# Shaping a helical minibinder against Nob1

Nob1 is an endoribonuclease that helps process the RNA of the small ribosomal subunit. The site considered here combines a helical face, carrying both hydrophobic and charged side chains, with nearby loops and a short stretch of strand.

Target sequence: MLVLDTSAILSGKFFGSNIATSPKVIEEIKPKGHSWRLLEYMKSVGMEIVEPPEEAIKIVERAAEKTGDLANLSQTDIEVLALAYYLKATLLTDDYSMQNVARELSIKYKSIIEEGIKEKFYWIFKCKSCGKVFEKFHKICPICGGKIKRIKKD

Starting minibinder, 92 residues: SILARNRMRLNRGLRMLSKTLQIEDEMRRNGDDNRASRARLRRIFRALIDFIESALADEPHDPADQGAIALLGTAAARLKASIAASEAIDNQ

In silico complex, binder last:
């Protein structure tokens, strides 16, 4: 289970049913345009939106006060941290203040940049007819109906 | 720049398409051929189509991106046909 902050969602690199975010992250995204459509797709493939309990929020606020990061964290950041605490999930963020508070609370965390590198988008399947390359295997080219062949990525 | 932003959006569309086809293949391998599975797939297809059409409408596009534009346009059309066929099955 991964808990995503706003930047992790907007990176457009993390899709699936084993991810969650807070309602306040959703509220930061305008209800129209490109980012909203990305969000709607992520929800359709299984991203969960979960309200953290008030006690988890209070625990995060106390920890942020103790680390000296409270002034650097928005209410959205606090909710995302609280959600990761509550779900015992791994937090995905590049924000240093969030990482400090996560460390104080023994919340596992990973860098968006480092995890985004691991989520490489490779053209590893190629249509023999039209020459288009796809990240994942397809039996039939979704464009021309031609046969797909695996190609070696670098 | 506007061209770089629009290229990023096309590339996101390609990633979303690849993931969507993976989900479809996984559902087929698992024998998930029921009303609930078909309805779920239609929701995913509609969200993807909506994203693709928005990305294609965001002009200008770099001429180097014509391949991605054509691929996404054809994919959107095929996804719409798949939705219609899927709805016909569930409405019989």
């Amino acid at each position: 289970m991964l808990v995503l902050d706003t930047s992790a969602i907007l990176s457009g690199k993390f899709f699936g049913s084993n991810i969650a975010t807070s309602p306040k992250v959703i509220e930061e995204i305008k209800p129209k345009g490109h980012s909203w459509r990305l969000l709607e797709y992520m929800k359709s493939v299984g991203m969960e939106i979960v309200e953290p309990p008030e006690e988890a929020i209070k625990i995060v606020e106390r920890a942020a006060e103790k680390t000296g990061d409270l002034a650097n964290l928005s209410q959205t950041d606090i909710e995302v941290l609280a959600l990761a605490y509550y779900l015992k999930a791994t937090l995905l963020t590049d924000d240093y203040s969030m990482q400090n508070v996560a460390r104080e609370l023994s919340i596992k965390y990973k860098s968006i940049i480092e995890e985004g590198i691991k989520e490489k988008f490779y053209w590893i399947f190629k249509c023999k007819s039209c020459g288009k390359v796809f990240e994942k295997f397809h039996k039939i080219c979704p464009i021309c109906g031609g046969k797909i062949k695996r190609i070696k990525k670098d | 720049s506007i061209l770089a932003r629009n290229r990023m959006r096309l590339n996101r569309g390609l990633r979303m398409l690849s993931k969507t086809l993976q989900i479809e293949d996984e559902m087929r391998r698992n024998g998930d051929d029921n009303r609930a599975s078909r309805a779920r797939l239609r929701r995913i297809f509609r969200a993807l189509i909506d994203f693709i059409e928005s990305a294609l409408a965001d002009e200008p596009h770099d001429p180097a991106d014509q391949g991605a534009i054509a691929l996404l346009g054809t994919a959107a059309a095929r996804l719409k046909a798949s939705i219609a066929a899927s709805e016909a099955i569930d409405n019989q």

All structures and binding outcomes here are computed predictions, and none is measured in an experiment.

The starting binder meets the target with two helices. On helix 1, Met16 rests against the target's Phe15 and Tyr41, while Arg9 and Arg12 make hydrogen bonds. On helix 2, Ala47 and Leu48 also touch target Tyr41, and Asp50, Phe51 and Ser54 gather around target Arg37. Each mutant is compared with the parent, meaning the best design so far.

## 1. Glycine 67 to glutamine

Changing the binder's glycine 67 to glutamine, in helix 3, makes the modelled interaction weaker. Neither residue keeps a steady contact with the target. However, the binder shifts, and its Asp50 loses both its packing and its salt bridge with target Arg37. The cost may therefore be indirect, paid on a different helix from the substitution. Glycine stays.

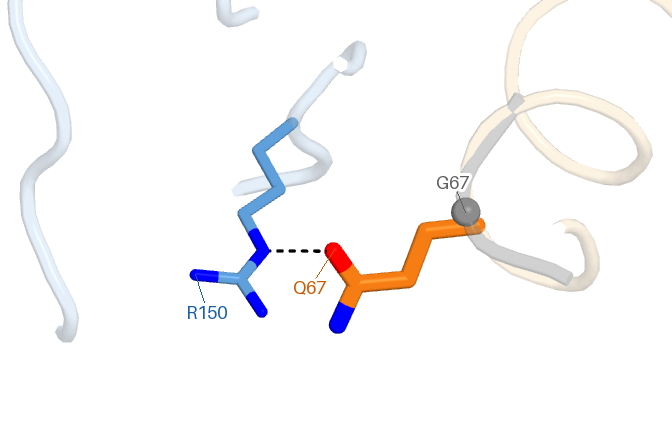
Glycine 67 (gray) to glutamine (orange) with target Arg150 (blue), the old binder overlaid on the new pose. Only one of the repeated predictions is pictured each time, with dashes for its possible hydrogen bonds; the discussion ignores those that don't recur across predictions.

## 2. Methionine 16 to valine and phenylalanine 51 to valine

This mutant pairs methionine 16 to valine in helix 1 with phenylalanine 51 to valine in helix 2, and is predicted to be strongly deleterious. In the parent, the methionine lies against target Phe15 and Tyr41, and the phenylalanine against target Arg37 and Leu38. The mutant cannot be placed reliably on the target.

Valine is hydrophobic too, but it is shorter and less comfortable in a helix. Lost packing is a plausible cause, though the blame cannot be assigned to either substitution alone. Both are dropped.

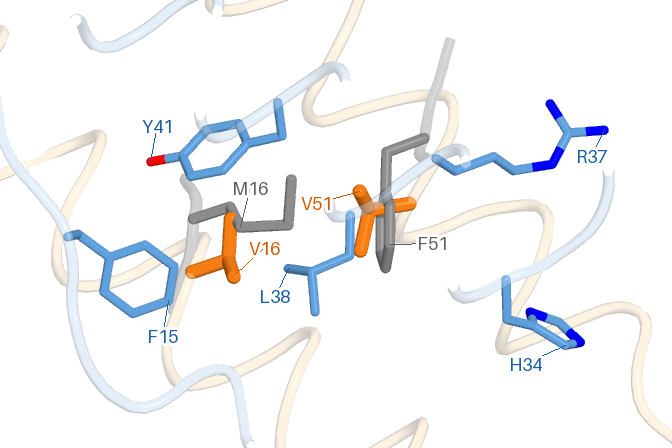
Methionine 16 and phenylalanine 51 to valine, with target Phe15, His34, Arg37, Leu38 and Tyr41.

## 3. Leucine 48 to tyrosine

In helix 2, leucine 48 to tyrosine is expected to reduce affinity sharply. The leucine sits against target Tyr41, whereas the mutant has no dependable bound arrangement to inspect. A long, rigid ring with a polar tip may simply not fit where leucine does. The parent is unchanged.

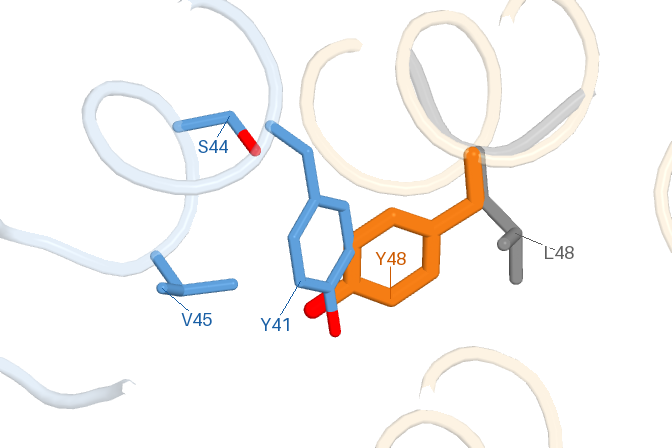
Leucine 48 to tyrosine, overlaid on the parent's pose, with target Tyr41, Ser44 and Val45.

## 4. Leucine 71 to tyrosine

With leucine 71 to tyrosine in helix 3, the modelled interaction gets stronger. The leucine has no lasting target contact, but the tyrosine reaches target Phe137 and Arg150. The binder also moves, and its Ser18 comes to rest on target Trp123.

An aromatic ring can pack against both another ring and the flat end of an arginine, so the gain probably comes from bringing this part of helix 3 into the interface. This mutant becomes the parent.

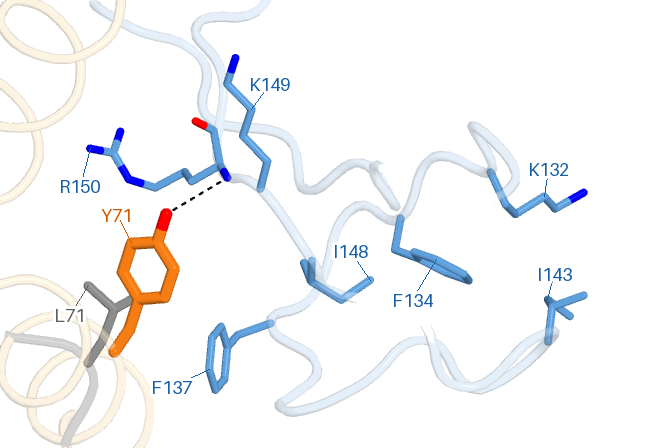
Leucine 71 to tyrosine, with target residues including Phe134, Phe137, Ile143 and Arg150.

## 5. Aspartate 50 to alanine

Aspartate 50 to alanine, in helix 2, is predicted to be deleterious. The aspartate lies against target Arg37 and forms a salt bridge with it, while alanine only grazes that residue. A methyl group offers neither the charge nor the reach, which probably matters while the parent holds this pairing. Aspartate is retained.

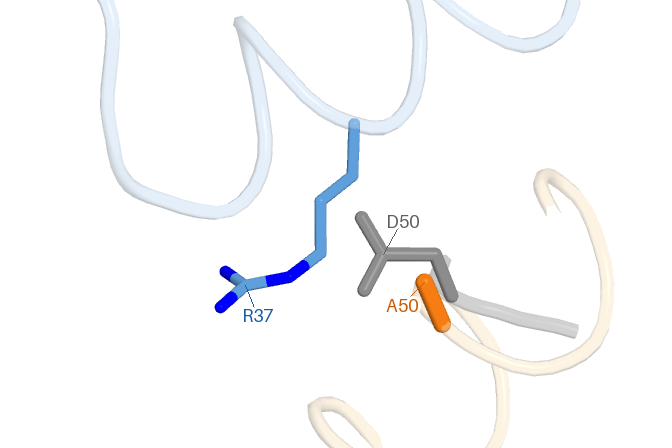
Aspartate 50 to alanine, with target Arg37.

## 6. Leucine 14 to threonine

Taking leucine 14 to threonine in helix 1 makes the modelled interaction much weaker. The leucine, which touches target Trp123 in the starting design, leans on target Arg150 in this parent. With threonine, no convincing bound position emerges. This smaller, polar residue branches close to the backbone, so it may both give up packing and unsettle the helix. Leucine stays.

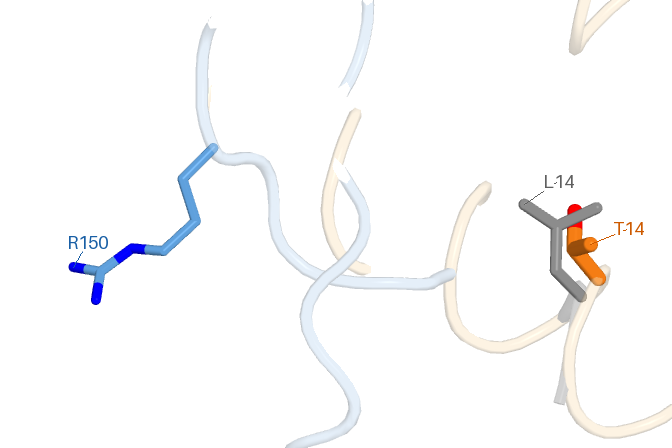
Leucine 14 to threonine, with target Arg150.

## 7. Arginine 12 to phenylalanine and serine 18 to asparagine

Two helix 1 substitutions, arginine 12 to phenylalanine and serine 18 to asparagine, are together expected to enhance affinity. Position 12 trades a hydrogen bond to the backbone of target Leu10 for packing against target Ser11, Gly12 and Leu38. Position 18 keeps its contact with target Trp123 and adds Tyr122.

Nearby, binder Met16 now also reaches target Leu38, and binder Arg15 settles against target Lys13 despite their like charges. Broader packing could explain the gain, but neither substitution is tested alone. Both pass into the new parent.

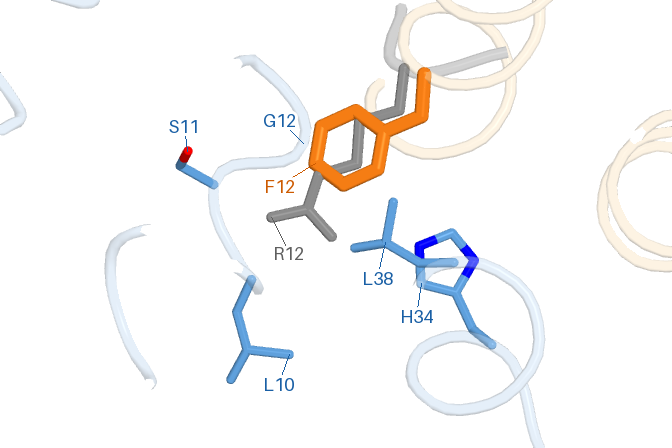
Arginine 12 to phenylalanine, with target Leu10, Ser11, Gly12, His34 and Leu38.

## 8. Arginine 9 to tyrosine

Arginine 9 to tyrosine, also in helix 1, is predicted to be beneficial. The arginine both touches target His34 and hydrogen bonds to it, and the tyrosine keeps only the packing. Binder Arg40 also loses a hydrogen bond to the backbone of target Val45.

These contacts alone do not explain the improvement, although an aromatic ring may be a better neighbor for histidine than a flexible, charged chain. Tyr9 is carried forward.

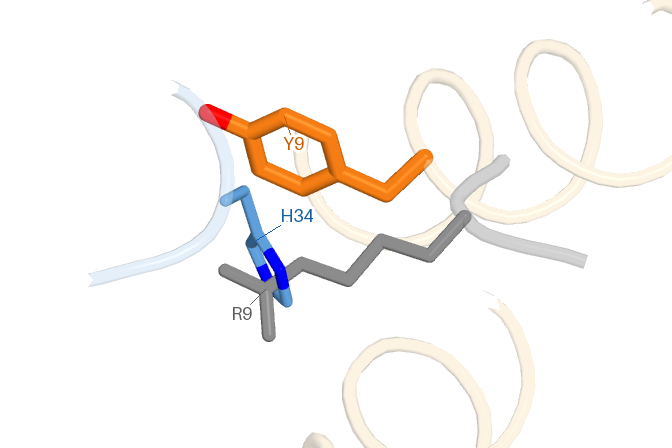
Arginine 9 to tyrosine, with target His34.

## 9. Methionine 16 to serine

Methionine 16 to serine in helix 1 is expected to reduce affinity greatly. In the parent, the methionine spans target Phe15, Leu38 and Tyr41. Serine still touches Tyr41 and keeps the hydrogen bond to it, which comes from the binder's backbone, but it loses Phe15 and Leu38.

The binder shifts and its Arg15 meets target Phe15, evidently without making up the difference. A small polar side chain seems to leave this hydrophobic patch poorly covered. Methionine stays.

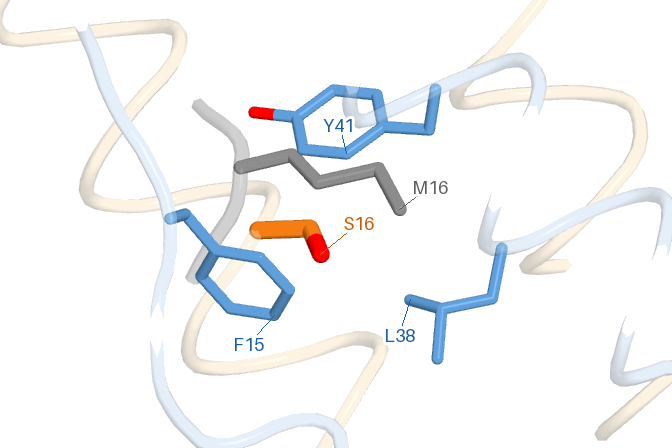
Methionine 16 to serine, with target Phe15, Leu38 and Tyr41.

## 10. Aspartate 50 to asparagine

On helix 2, aspartate 50 to asparagine is predicted to be neutral. In the current parent the aspartate only brushes target Arg37, and asparagine does the same, although the binder moves. The salt bridge lost in the alanine mutant is already absent here, which may be why removing the charge now costs so little. The parent keeps aspartate.

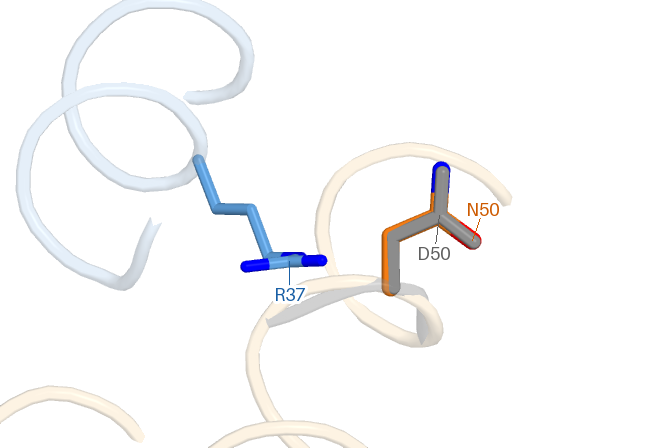
Aspartate 50 to asparagine with target Arg37, the old binder overlaid on the new pose.

## 11. Leucine 21 to methionine

Changing leucine 21 to methionine in helix 1 leaves the modelled interaction about as strong as before. The leucine rests on target Lys136, while the methionine finds no steady partner in a shifted pose. That contact appears to contribute little, and the substitution is not kept.

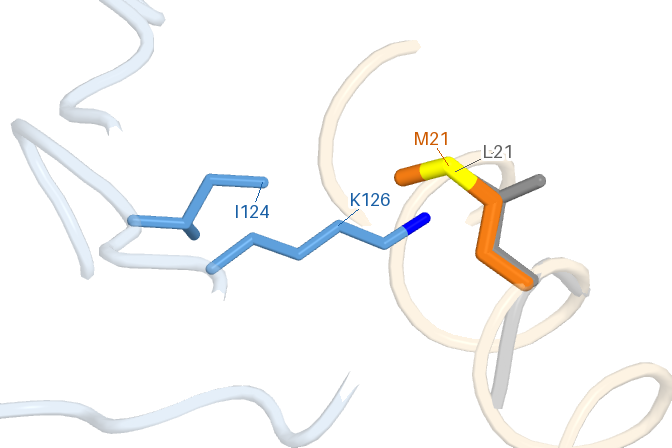
Leucine 21 to methionine with target Ile124 and Lys126, the old binder overlaid on the new pose.

## 12. Methionine 16 to isoleucine

With methionine 16 to isoleucine, the modelled interaction gets far weaker. Isoleucine preserves the packing with target Phe15 and Tyr41, and the backbone hydrogen bond survives, but contact with target Leu38 is lost. As with serine, the binder moves and its Arg15 meets target Phe15.

Hydrophobicity alone seems insufficient at this helix 1 position. A need for methionine's long, unbranched chain would fit this result, the serine mutant and the double valine mutant. Methionine is retained.

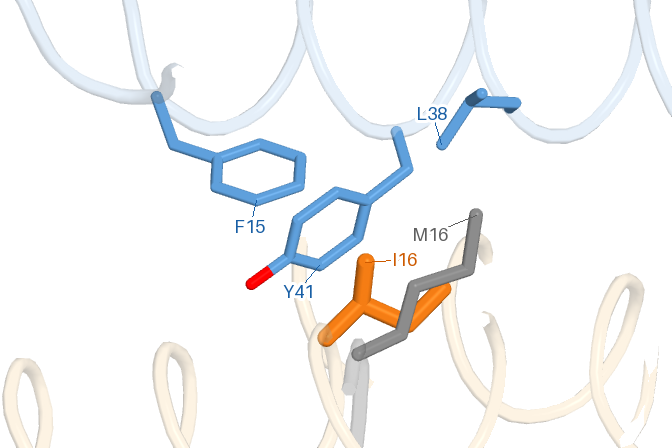
Methionine 16 to isoleucine, with target Phe15, Leu38 and Tyr41.

## 13. Leucine 14 to phenylalanine

Leucine 14 to phenylalanine is expected to leave affinity essentially unchanged. By now this helix 1 leucine only skims target Glu135, and phenylalanine makes no persistent contact. The contrast with threonine might reflect a preference for a large nonpolar residue, but the two are tested in different parents with different contacts. Leucine remains.

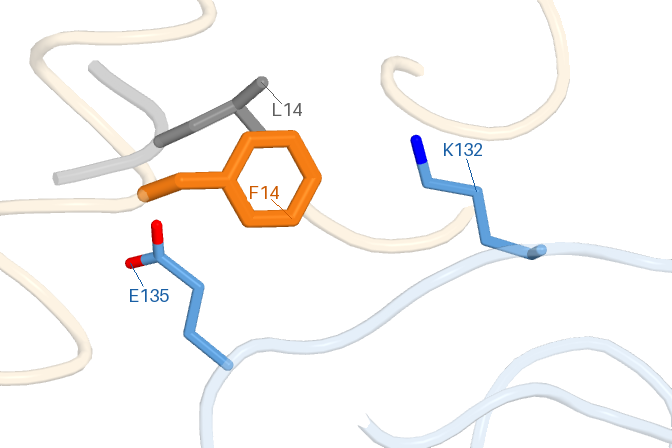
Leucine 14 to phenylalanine, with target Lys132 and Glu135.

## 14. Asparagine 18 to tyrosine

For asparagine 18 to tyrosine in helix 1, the prediction is neutral. The asparagine now makes only glancing contact with target Lys136, whereas the tyrosine lies against target Phe121. The new aromatic contact brings no clear benefit, so the parent keeps asparagine.

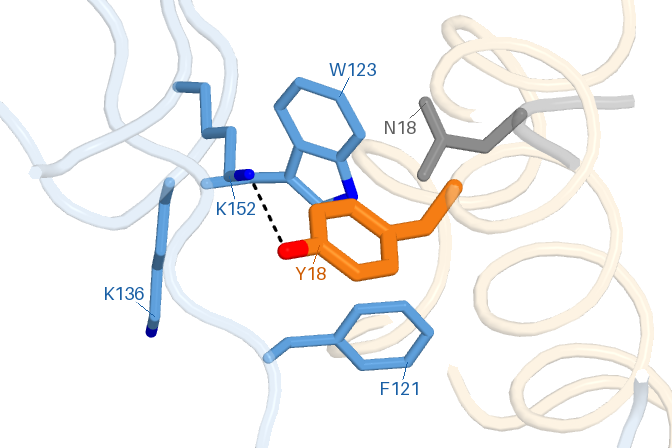
Asparagine 18 to tyrosine, with target Phe121, Trp123, Lys136 and Lys152.

## 15. Arginine 43 to methionine and serine 54 to asparagine

Combining arginine 43 to methionine with serine 54 to asparagine, both in helix 2, has little effect on predicted affinity. Either residue at position 43 scarcely reaches target Ser44. At position 54, asparagine keeps serine's packing and hydrogen bond with target Arg37 but loses the bond to target His34.

The pose shifts, and binder Asp50 regains its salt bridge with target Arg37. Gains and losses may cancel. Neither substitution is carried forward.

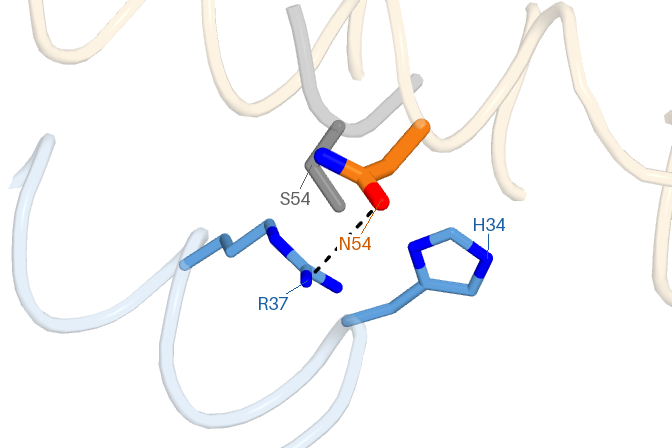
Serine 54 to asparagine, with target His34 and Arg37.

## 16. Alanine 47 to tyrosine

Alanine 47 to tyrosine in helix 2 is predicted to be neutral. The alanine touches target Tyr41, and the tyrosine extends this to target Glu40 and Ser44. There seems to be room for a ring here, unlike at neighboring position 48, but covering these polar residues may offer little reward. Alanine stays.

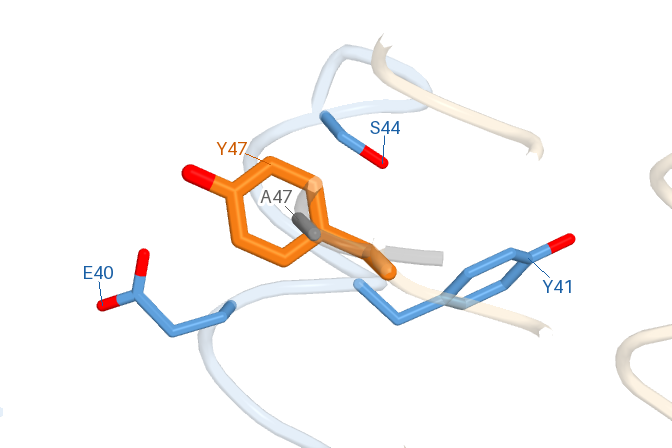
Alanine 47 to tyrosine, with target Glu40, Tyr41 and Ser44.

## 17. Phenylalanine 12 to isoleucine

After the substitution of phenylalanine 12 to isoleucine in helix 1, the modelled interaction holds roughly steady. Isoleucine keeps the contact with target Gly12 but gives up Ser11 and Leu38. The ring's wider reach therefore seems dispensable in this parent, where a smaller hydrophobic side chain serves about as well. Phenylalanine is retained.

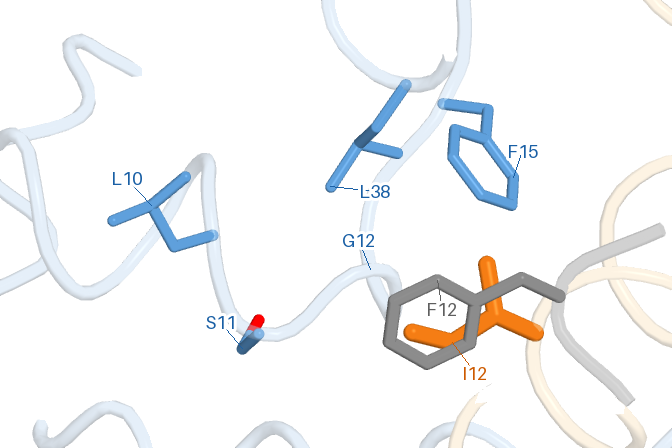
Phenylalanine 12 to isoleucine, with target Leu10, Ser11, Gly12, Phe15 and Leu38.

## The resulting design

The best design overall is mutant 8, whose modelled interaction is far stronger than that of the starting binder. It carries arginine 9 to tyrosine, arginine 12 to phenylalanine, serine 18 to asparagine and leucine 71 to tyrosine.

Final sequence: SILARNRMYLNFGLRMLNKTLQIEDEMRRNGDDNRASRARLRRIFRALIDFIESALADEPHDPADQGAIAYLGTAAARLKASIAASEAIDNQ

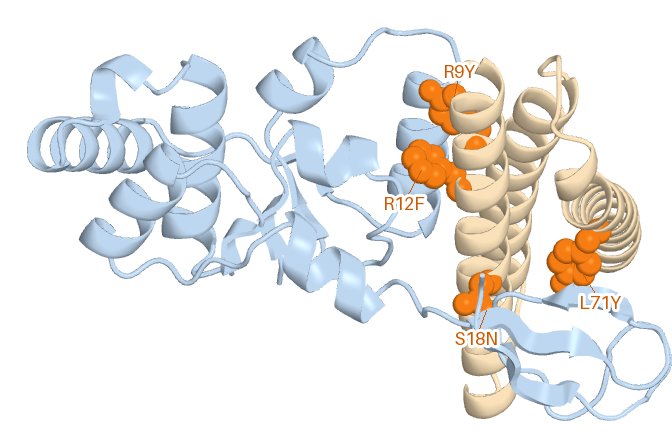
The final complex, with the target in pale blue, the binder in pale orange and the side chains changed from the start as orange spheres.

## What Nob1 wants from a binder

The predictions favor a hydrophobic center built around the target's Phe15, Leu38 and Tyr41. The binder's Met16 spans this patch, and its long, flexible side chain is the clearest preference. Binder Leu48 and Phe51 pack alongside it, though Phe51 is never tested alone. Binder Thr20 and Ser54 add hydrogen bonds, the former to target Tyr41 and the latter to target His34 and Arg37.

Around that center, the predictions favor tyrosine at binder position 9, against target His34, and at position 71, which ends up against target Phe134. Position 12 accepts either phenylalanine or isoleucine over target Gly12. Extra aromatic bulk at positions 14, 18 and 47 is tolerated without a predicted gain.

The changes they disfavor are short or beta-branched residues at binder position 16, tyrosine at 48, threonine at 14 and glutamine at 67. They also favor leaving binder Asp50 in place whenever it forms a salt bridge with target Arg37.